The target was the bacterial PTS system mannose-specific EIIAB component 2, or possibly one domain of it.

Target sequence: MLRILIATHGSLAPALLASASMVYGELPAVATVSLTEEGGIEAFRTEFEQTLRRHGAGADGVLVLCDMECGTPYNVACRFAFDPEWPQPLAVVTGVNFPMLLMSAELLDAVDVHEAARQLLAQALESMVIAAPAVAHQQDDNF

Starting nanobody (both chains numbered sequentially): QVQLQESGGGLVQAGGSLRLSCAASGNTKRLIIMGWYRQAPGKEREFVAAISIAGYIDYADSVKGRFTISRDNAKNTVYLQMNSLKPEDTAVYYCASILYKYWGQGTQVTVSS

Co-folded model of the target and the binder:
């Protein structure tokens, strides 16, 4: 069983969760941590660790969904993910978007967080398209 | 993988009604957003309707008020009730698991005047 933690600059994380609840319903396996200007790096790190301990308790792993591949949310998440002393397996995926969050909720019964992260990244990347007329052959769709 | 099977298509006179069904099998966890698209000969495939697992619904403007999408989550089935059919509704109708881009084989709907 996996848990999900969204870690972003500003209010992106809670906004994504609120929007996902419209489509999915309640998502109790999803928590958020936001970097604020007021709290800065140290407040974020403290909240991130506390949320990991509470939210990830008893899970086989935690999927951390970050907004971008740099900055405080990513750097703090990676510190825990690559810490051999941290008791939970963590996988960090960047570029969180609305389809990625929705798809991650369907992976909660997985036990291998790293395989789940690889699968999630591949699916999320394919969810992003340039809008175009749909007259092309079906080869461009994943049937 | 998800397999999607449409049924209920056919020939109907303008003003008539049809009910399409789409039964899903396989990995039924991938049915978060289900919907219907249609494609007429020589035209682009176009969105018709979508319904989320929580019941949030979107319709294309061209069918709003005439078509009703619904789903039975226990049966993994999605329905499209099509009323007040017009010749321009003639198309192959495809069921989709929209988020994961799984598609059915399509069912023909033909509306004659």
């Amino acid at each position: 069983m996996l848990r999900i933690l969204i870690a972003t600059h500003g209010s992106l994380a809670p906004a994504l969760l609120a929007s996902a609840s419209m489509v999915y319903g309640e998502l109790p396996a999803v928590a958020t941590v936001s970097l604020t200007e007021e709290g800065g790096i140290e407040a974020f790190r403290t909240e991130f660790e506390q949320t990991l301990r509470r939210h990830g308790a008893g899970a086989d792993g935690v999927l951390v969904l970050c907004d971008m591949e740099c900055g405080t949310p990513y750097n703090v998440a990676c510190r825990f993910a690559f810490d051999p002393e941290w008791p939970q397996p963590l996988a960090v995926v960047t570029g969180v978007n609305f389809p990625m969050l929705l798809m991650s909720a369907e992976l909660l019964d997985a036990v291998d967080v790293h395989e789940a992260a690889r699968q999630l990244l591949a699916q999320a990347l394919e969810s992003m398209v340039i809008a175009a007329p749909a007259v092309a052959h079906q080869q461009d769709d994943n049937f | 993988q998800v397999q999607l099977q449409e049924s209920g298509g056919g020939l109907v006179q303008a003003g008539g009604s049809l009910r399409l069904s789409c039964a899903a099998s396989g990995n039924t966890k991938r049915l978060i957003i289900m919907g219907w698209y249609r494609q007429a000969p020589g035209k682009e495939r176009e969105f018709v309707a979508a319904i989320s697992i929580a019941g949030y619904i979107d319709y294309a403007d061209s069918v709003k008020g005439r078509f009703t999408i619904s789903r039975d989550n226990a049966k993994n089935t999605v329905y499209l009730q099509m009323n007040s059919l017009k010749p321009e509704d003639t198309a192959v109708y495809y069921c989709a698991s929209i988020l994961y881009k799984y598609w059915g084989q399509g069912t023909q709907v033909t509306v004659s005047s």

All structures and binding outcomes described here came from computational prediction, and none was measured.

The first trial made the substitution A54I in CDR2, where alanine lay against target Tyr24 and shared a main-chain hydrogen bond with target Val23. Predicted binding was essentially unchanged, and the starting design remained the reference. Isoleucine touched target Val23, Tyr24 and Gly25 but lacked the hydrogen bond, so gain and loss may have cancelled.

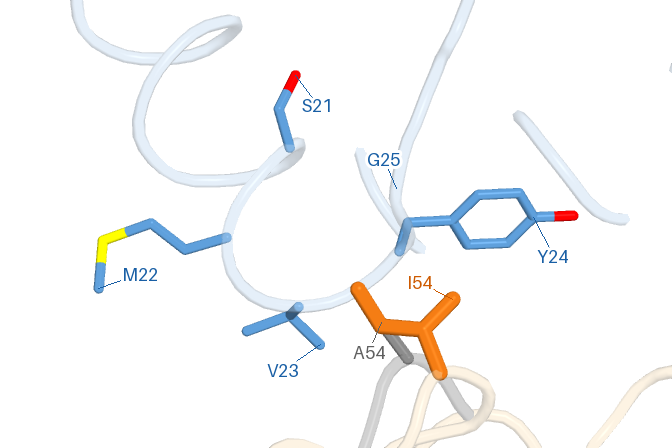
A54I beside target residues Ser21 to Gly25, with the old side chain in gray, the new one in orange and the target in blue. Only one of the repeated predictions is pictured each time, with dashes for its possible hydrogen bonds; the discussion ignores those that don't recur across predictions.

The second trial, L99Y+Y100R+Y102F, altered CDR3. Leu99 had rested against target Pro99, Leu102 and Met103, and Tyr100 against target Met103 and Gln123, while Tyr102 had no consistent partner. The variant scored far below the reference. It could not be placed reliably on the target, perhaps because added bulk and charge disturbed a largely hydrophobic contact.

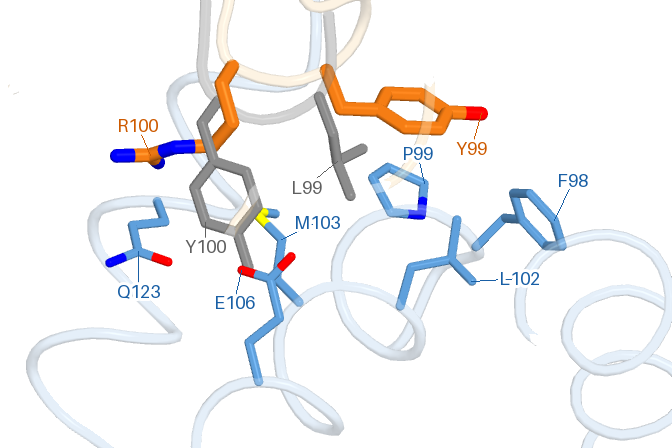
L99Y+Y100R near target Pro99, Leu102, Met103, Glu106 and Gln123.

In the third trial, A54I+Y56F changed both the alanine beside target Val23 and Tyr24 and the tyrosine lying on target Met22. Predicted binding stayed level, and the reference was kept. Ile54 behaved as before and Phe56 still met the methionine, suggesting that the ring mattered more than its hydroxyl.

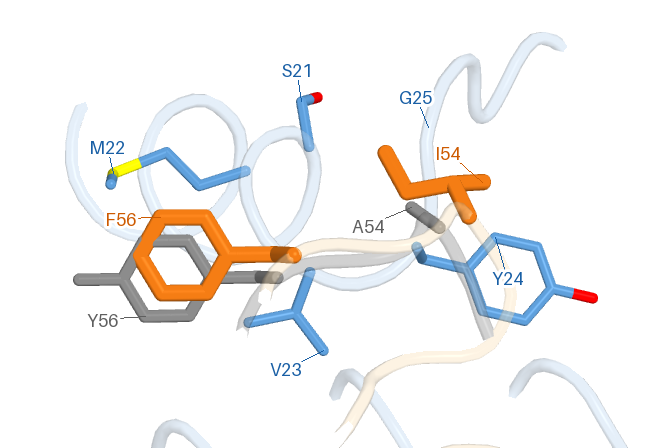
A54I+Y56F with target residues Ser21 to Gly25.

The fourth trial, R30G, removed a CDR1 arginine that only grazed target Glu106, Gln119 and Gln123. Predicted binding improved, and this design became the reference. The backbone of Gly30 formed a hydrogen bond to target Glu106. Glycine's conformational freedom probably let the loop present its main chain to the carboxylate, at the cost of a side chain that had done little.

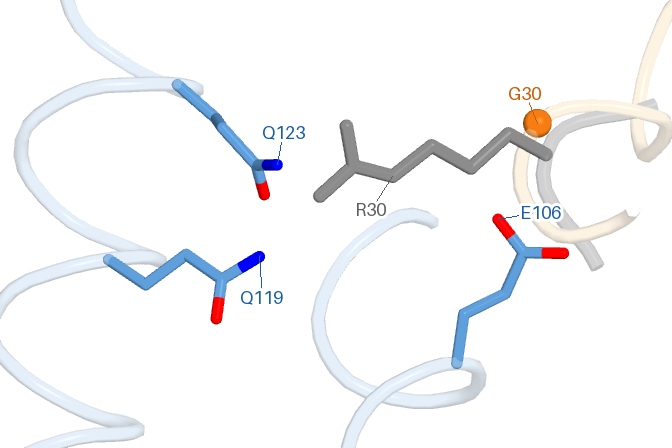
R30G near target Glu106, Gln119 and Gln123.

The fifth trial combined S52N+L99S+K101E. In CDR2, Ser52 had touched target Val23 and hydrogen-bonded to its backbone; in CDR3, Leu99 had covered the hydrophobic patch and Lys101 had bonded to the backbone of target Glu126. Predicted binding was sharply reduced, with no dependable binding geometry. Lost nonpolar surface or repulsion between glutamates could have contributed, but the effects were inseparable.

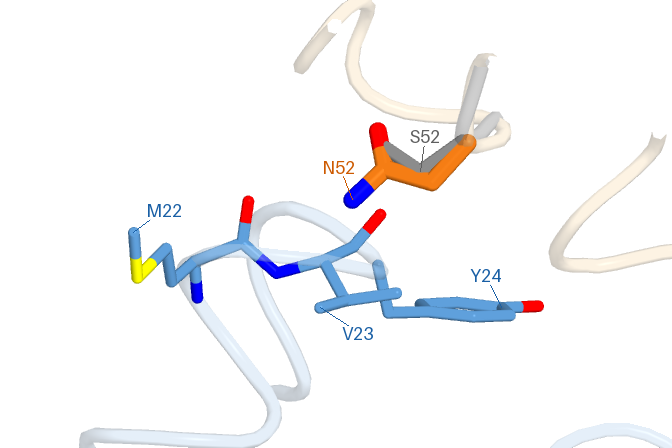
S52N, laid onto the earlier design's pose, beside target Met22, Val23 and Tyr24.

The sixth trial paired K29R+L99Y. Lys29 in CDR1 had formed a salt bridge with target Asp109 and a hydrogen bond to the backbone of target Glu106, while Leu99 occupied its patch. This design fell far below the reference. Arginine preserved both interactions, which pointed to the tyrosine as the likelier cause. It touched target Phe98, Pro99, Leu102 and Ser127 but missed Met103, and the reference's hydrogen bond between binder Tyr100 and target Glu106 disappeared.

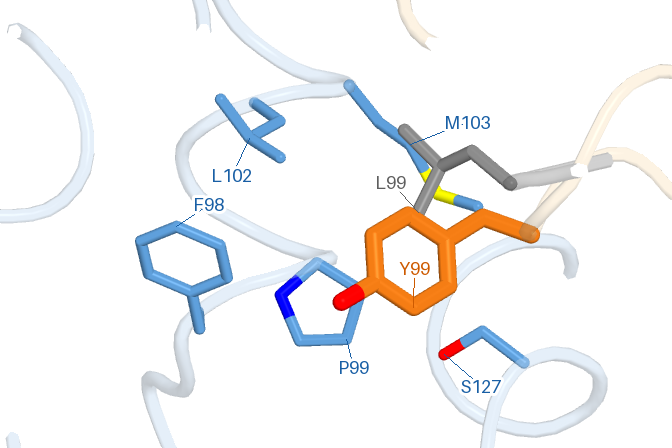
L99Y among target Phe98, Pro99, Leu102, Met103 and Ser127.

The seventh trial changed only the leucine on target Pro99, Leu102 and Met103, through L99W. Predicted binding was reduced. Tryptophan, like tyrosine, gained target Phe98 and lost Met103, suggesting that a broad, flat ring fitted this site less well than a branched aliphatic chain.

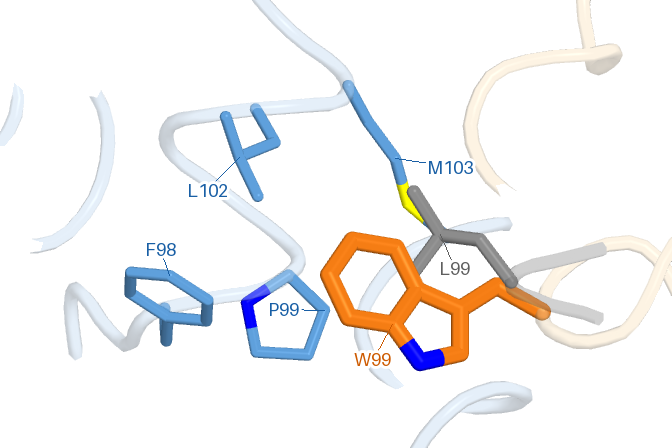
L99W with target Phe98, Pro99, Leu102 and Met103.

The eighth trial, S52A+L99Y, replaced the serine bonded to target Val23 together with the same leucine. The result scored far below the reference, and its position on the target was uncertain. Every design so far with Tyr99 had fared similarly, so little could be inferred about the alanine.

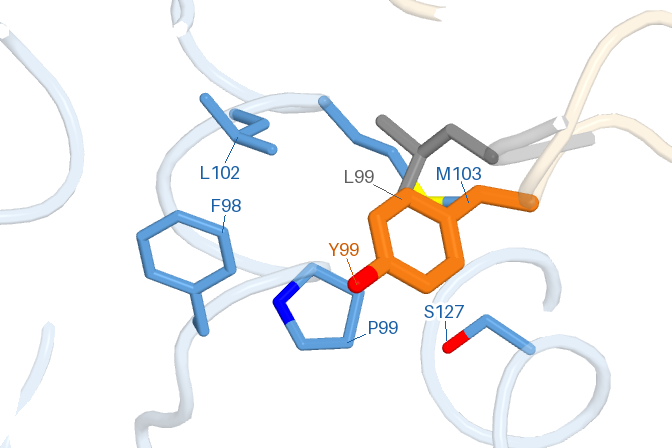
L99Y beside target Phe98, Pro99, Leu102, Met103 and Ser127.

The ninth trial, S52G+Y56W, addressed the CDR2 side chains resting on target Val23 and Met22, respectively. A large reduction in predicted binding followed. Both contacts became marginal, and binder Tyr100 lost its bond to target Glu106. Glycine may have left a gap, or tryptophan may have been too bulky to settle against the methionine.

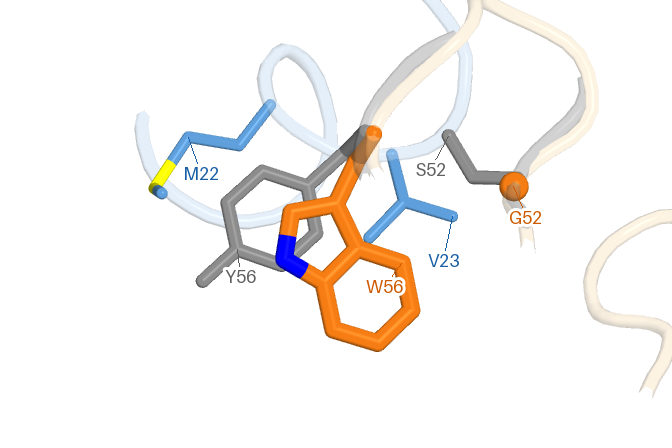
S52G+Y56W opposite target Met22 and Val23.

The tenth trial, I53L, exchanged the CDR2 isoleucine against target Tyr24 for its isomer. Predicted binding was about the same, leaving the reference in place. Leucine kept the contact, so the ring seemed indifferent to where the chain branched.

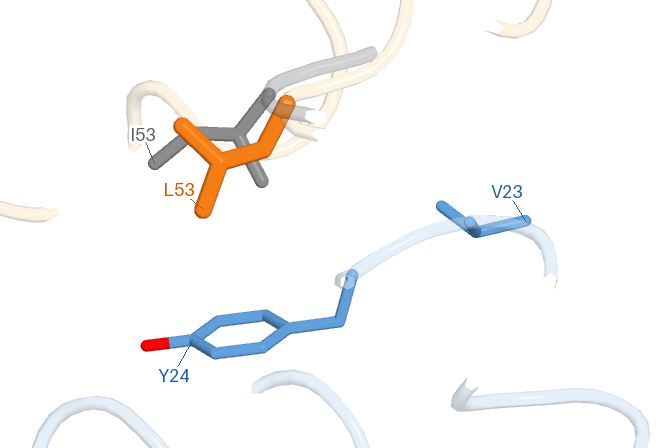
I53L next to target Val23 and Tyr24.

In the eleventh trial, S52W+L99F+K101H replaced the residues contacting target Val23, the patch around target Leu102, and the backbone of target Glu126. Predicted binding dropped steeply, and no trustworthy arrangement of the complex emerged. Crowding by rings at binder positions 52 and 99 was plausible, although no substitution could be singled out.

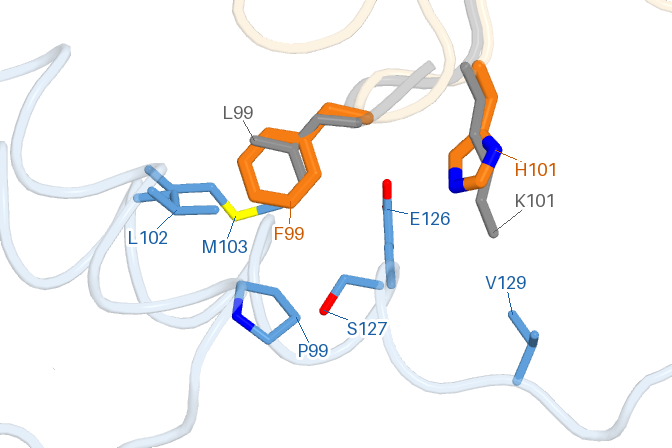
L99F+K101H near target Pro99, Leu102, Met103, Glu126, Ser127 and Val129.

The twelfth trial was I33R+A54N. Ile33 in CDR1 had leaned on target Val23, whose backbone bonded to that of binder Ala54. The variant scored below the reference. Arginine found no stable partner, while Asn54 touched target Val23 and Tyr24 and bonded to the backbone of Met22. The nanobody shifted, losing the Ser52 hydrogen bond and the contact between Tyr56 and target Met22. A charged side chain was probably a poor partner for valine, though the asparagine could also have driven the movement.

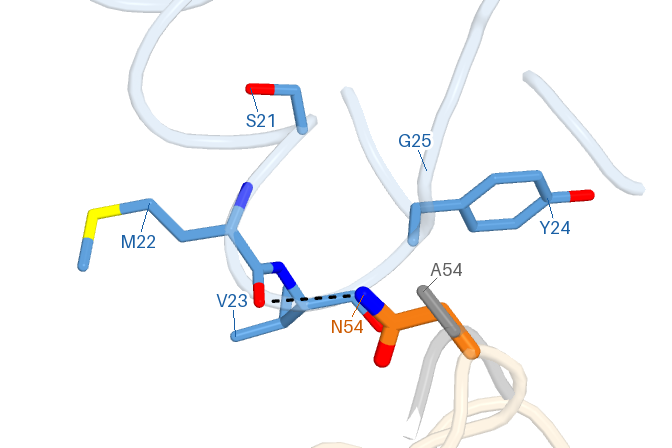
A54N along target residues Ser21 to Gly25.

The thirteenth trial introduced K29P+L31Y+L99P. Lys29 had engaged target Glu106 and Asp109, Leu31 had only brushed target Glu106, and Leu99 had covered its usual patch. Predicted binding was greatly reduced. Proline at binder position 99 retained the leucine's partners, but Pro29 merely touched target Glu106 and Tyr31 had no lasting contact. The salt bridge vanished, as did the hydrogen bonds from binder positions 29, 30 and 100. Proline lacks both a charge and a backbone NH and restricts loop shape, which could account for these losses.

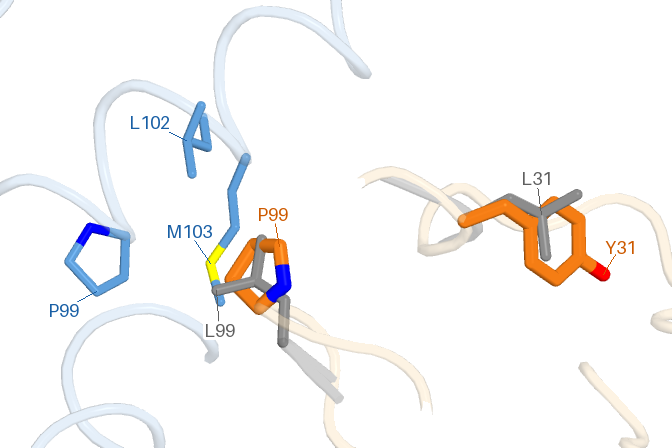
L99P+L31Y with target Pro99, Leu102 and Met103.

The fourteenth trial, G30R+I57T, replaced the glycine bonded to target Glu106 and a CDR2 isoleucine with no regular target contact. It scored below the reference. The restored arginine skimmed target Glu106 and Gln123 without the backbone bond, and Thr57 made no consistent contact. Since this reversed the fourth trial, position 30 was the likely cause.

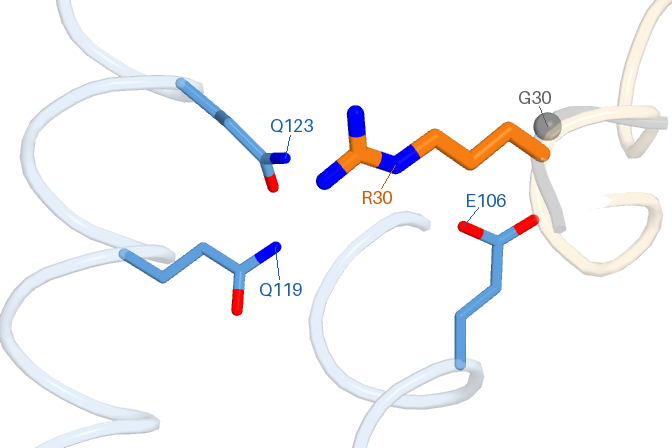
G30R near target Glu106, Gln119 and Gln123.

The fifteenth trial applied S52I alone to the serine that touched and bonded to target Val23. Predicted binding fell heavily, and the nanobody could not be positioned with confidence. No contacts were available to explain this, but isoleucine may have been too long for the space.

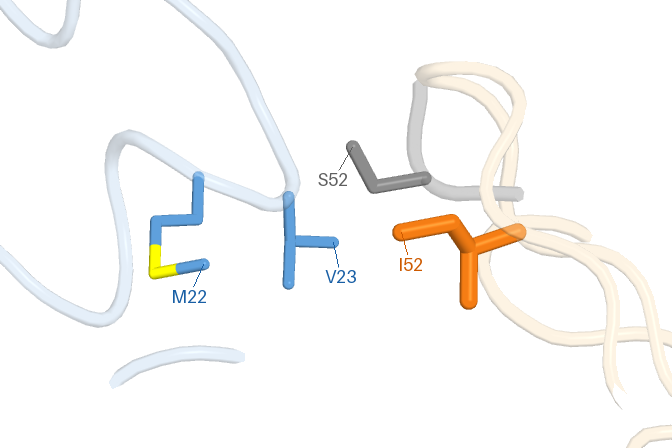
S52I facing target Met22 and Val23.

The sixteenth trial, L99T, returned to the leucine spanning target Pro99, Leu102 and Met103. This design came out far below the reference. Threonine reached only the methionine, apparently being too short and polar to cover the patch.

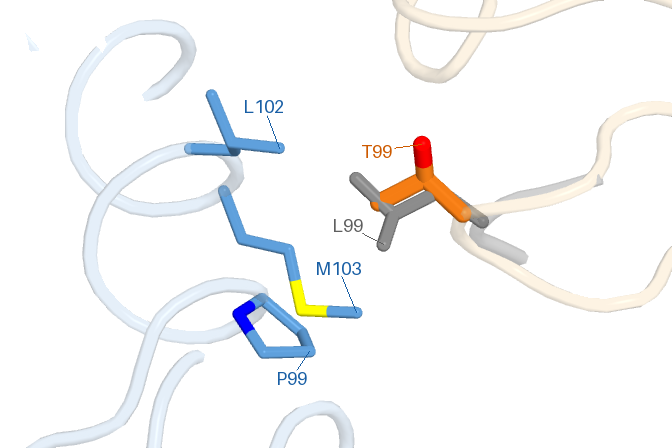
L99T with target Pro99, Leu102 and Met103.

The seventeenth trial combined I53R+K101R, replacing the isoleucine on target Tyr24 and the lysine bonded to the backbone of target Glu126. Predicted binding improved, and both arginines entered the new reference. Arg53 stayed against Tyr24, bonded to its backbone and formed a main-chain hydrogen bond with target Val23, against which binder Ala54 now also rested. Arg101 only grazed target Glu126 and Val129, and binder Tyr100 lost its bond to target Glu106. The contacts favored Arg53 as the explanation, since arginine offers both a long nonpolar stem and hydrogen-bond donors, but it was not tested alone.

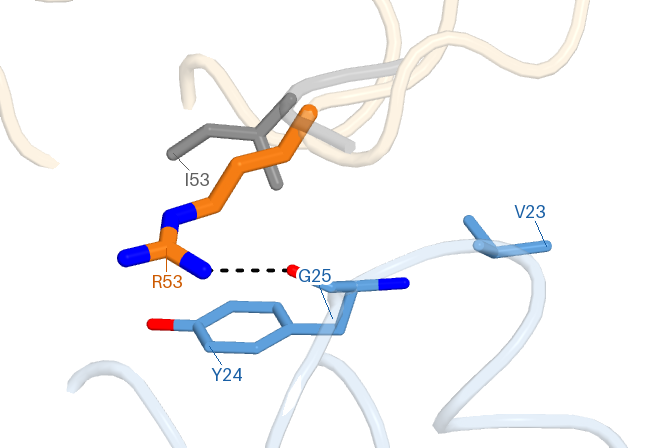
I53R beside target Val23, Tyr24 and Gly25.

The eighteenth trial was L31F+S52V+I57T. Leu31 had scarcely reached target Glu106, Ser52 had touched and bonded to target Val23, and Ile57 had lacked a steady partner. The variant scored above the reference and replaced it. Val52 lay against Val23 without the hydrogen bond, while Phe31 remained peripheral and Thr57 still had no regular contact. Binder Lys29 and Tyr100 settled against target Glu106, with Tyr100 regaining its hydrogen bond, although binder Ala54 left target Tyr24. Valine, shorter than isoleucine, may have fitted the space while Arg53 held the target backbone, but the gain belonged to the combination.

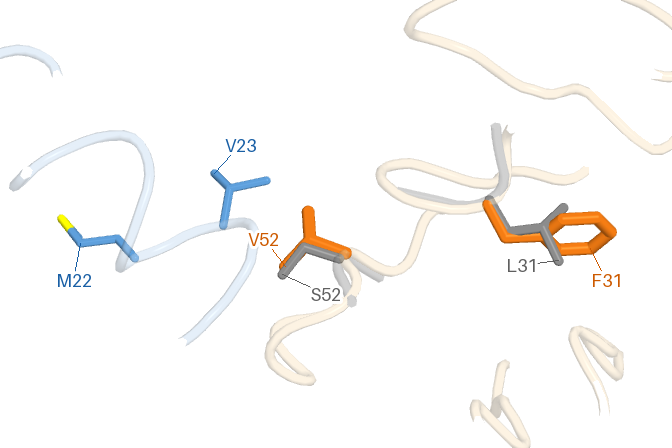
S52V+L31F with target Met22 and Val23.

This last design, carrying R30G+L31F+S52V+I53R+I57T+K101R, was the best overall. Its predicted binding was far above that of the start, and its interface was modelled with confidence.

Final sequence: QVQLQESGGGLVQAGGSLRLSCAASGNTKGFIIMGWYRQAPGKEREFVAAIVRAGYTDYADSVKGRFTISRDNAKNTVYLQMNSLKPEDTAVYYCASILYRYWGQGTQVTVSS

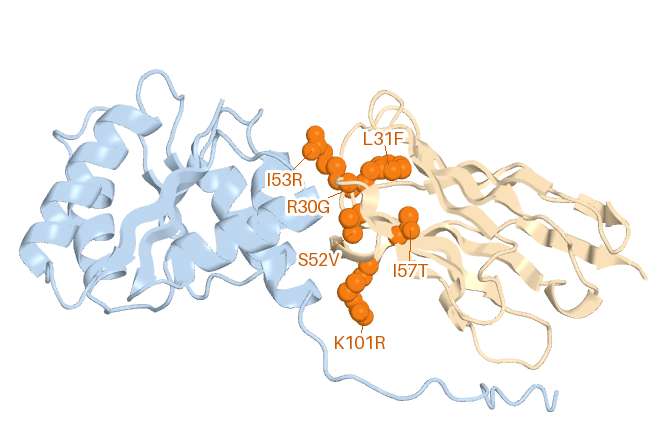
The whole final complex, with the target in pale blue, the binder in pale orange and side chains that differ from the start as orange spheres.

Overall, the predictions favored leucine at binder position 99, spanning target Pro99, Leu102 and Met103, with Tyr100 alongside on target Met103, Glu106 and Gln123. Around target Glu106 and Asp109, they favored a positive charge at position 29 and glycine at 30, offering its backbone for hydrogen bonding. Target Met22 to Tyr24 called for nonpolar contact and backbone recognition together: isoleucines at binder positions 32 and 33, a compact valine or serine at 52, arginine at 53, alanine or the roughly equivalent isoleucine at 54, and a single aromatic ring at 56. Framework Glu44, never varied, added hydrogen bonds to the backbone of target Val135 and Ala136.

The clearest choices to avoid were tryptophan or threonine at binder position 99, isoleucine at 52 and arginine at 30. On evidence from combinations only, the predictions also disfavored other replacements of Leu99, glycine or bulky residues at 52, proline at 29, arginine at 33 and tryptophan at 56.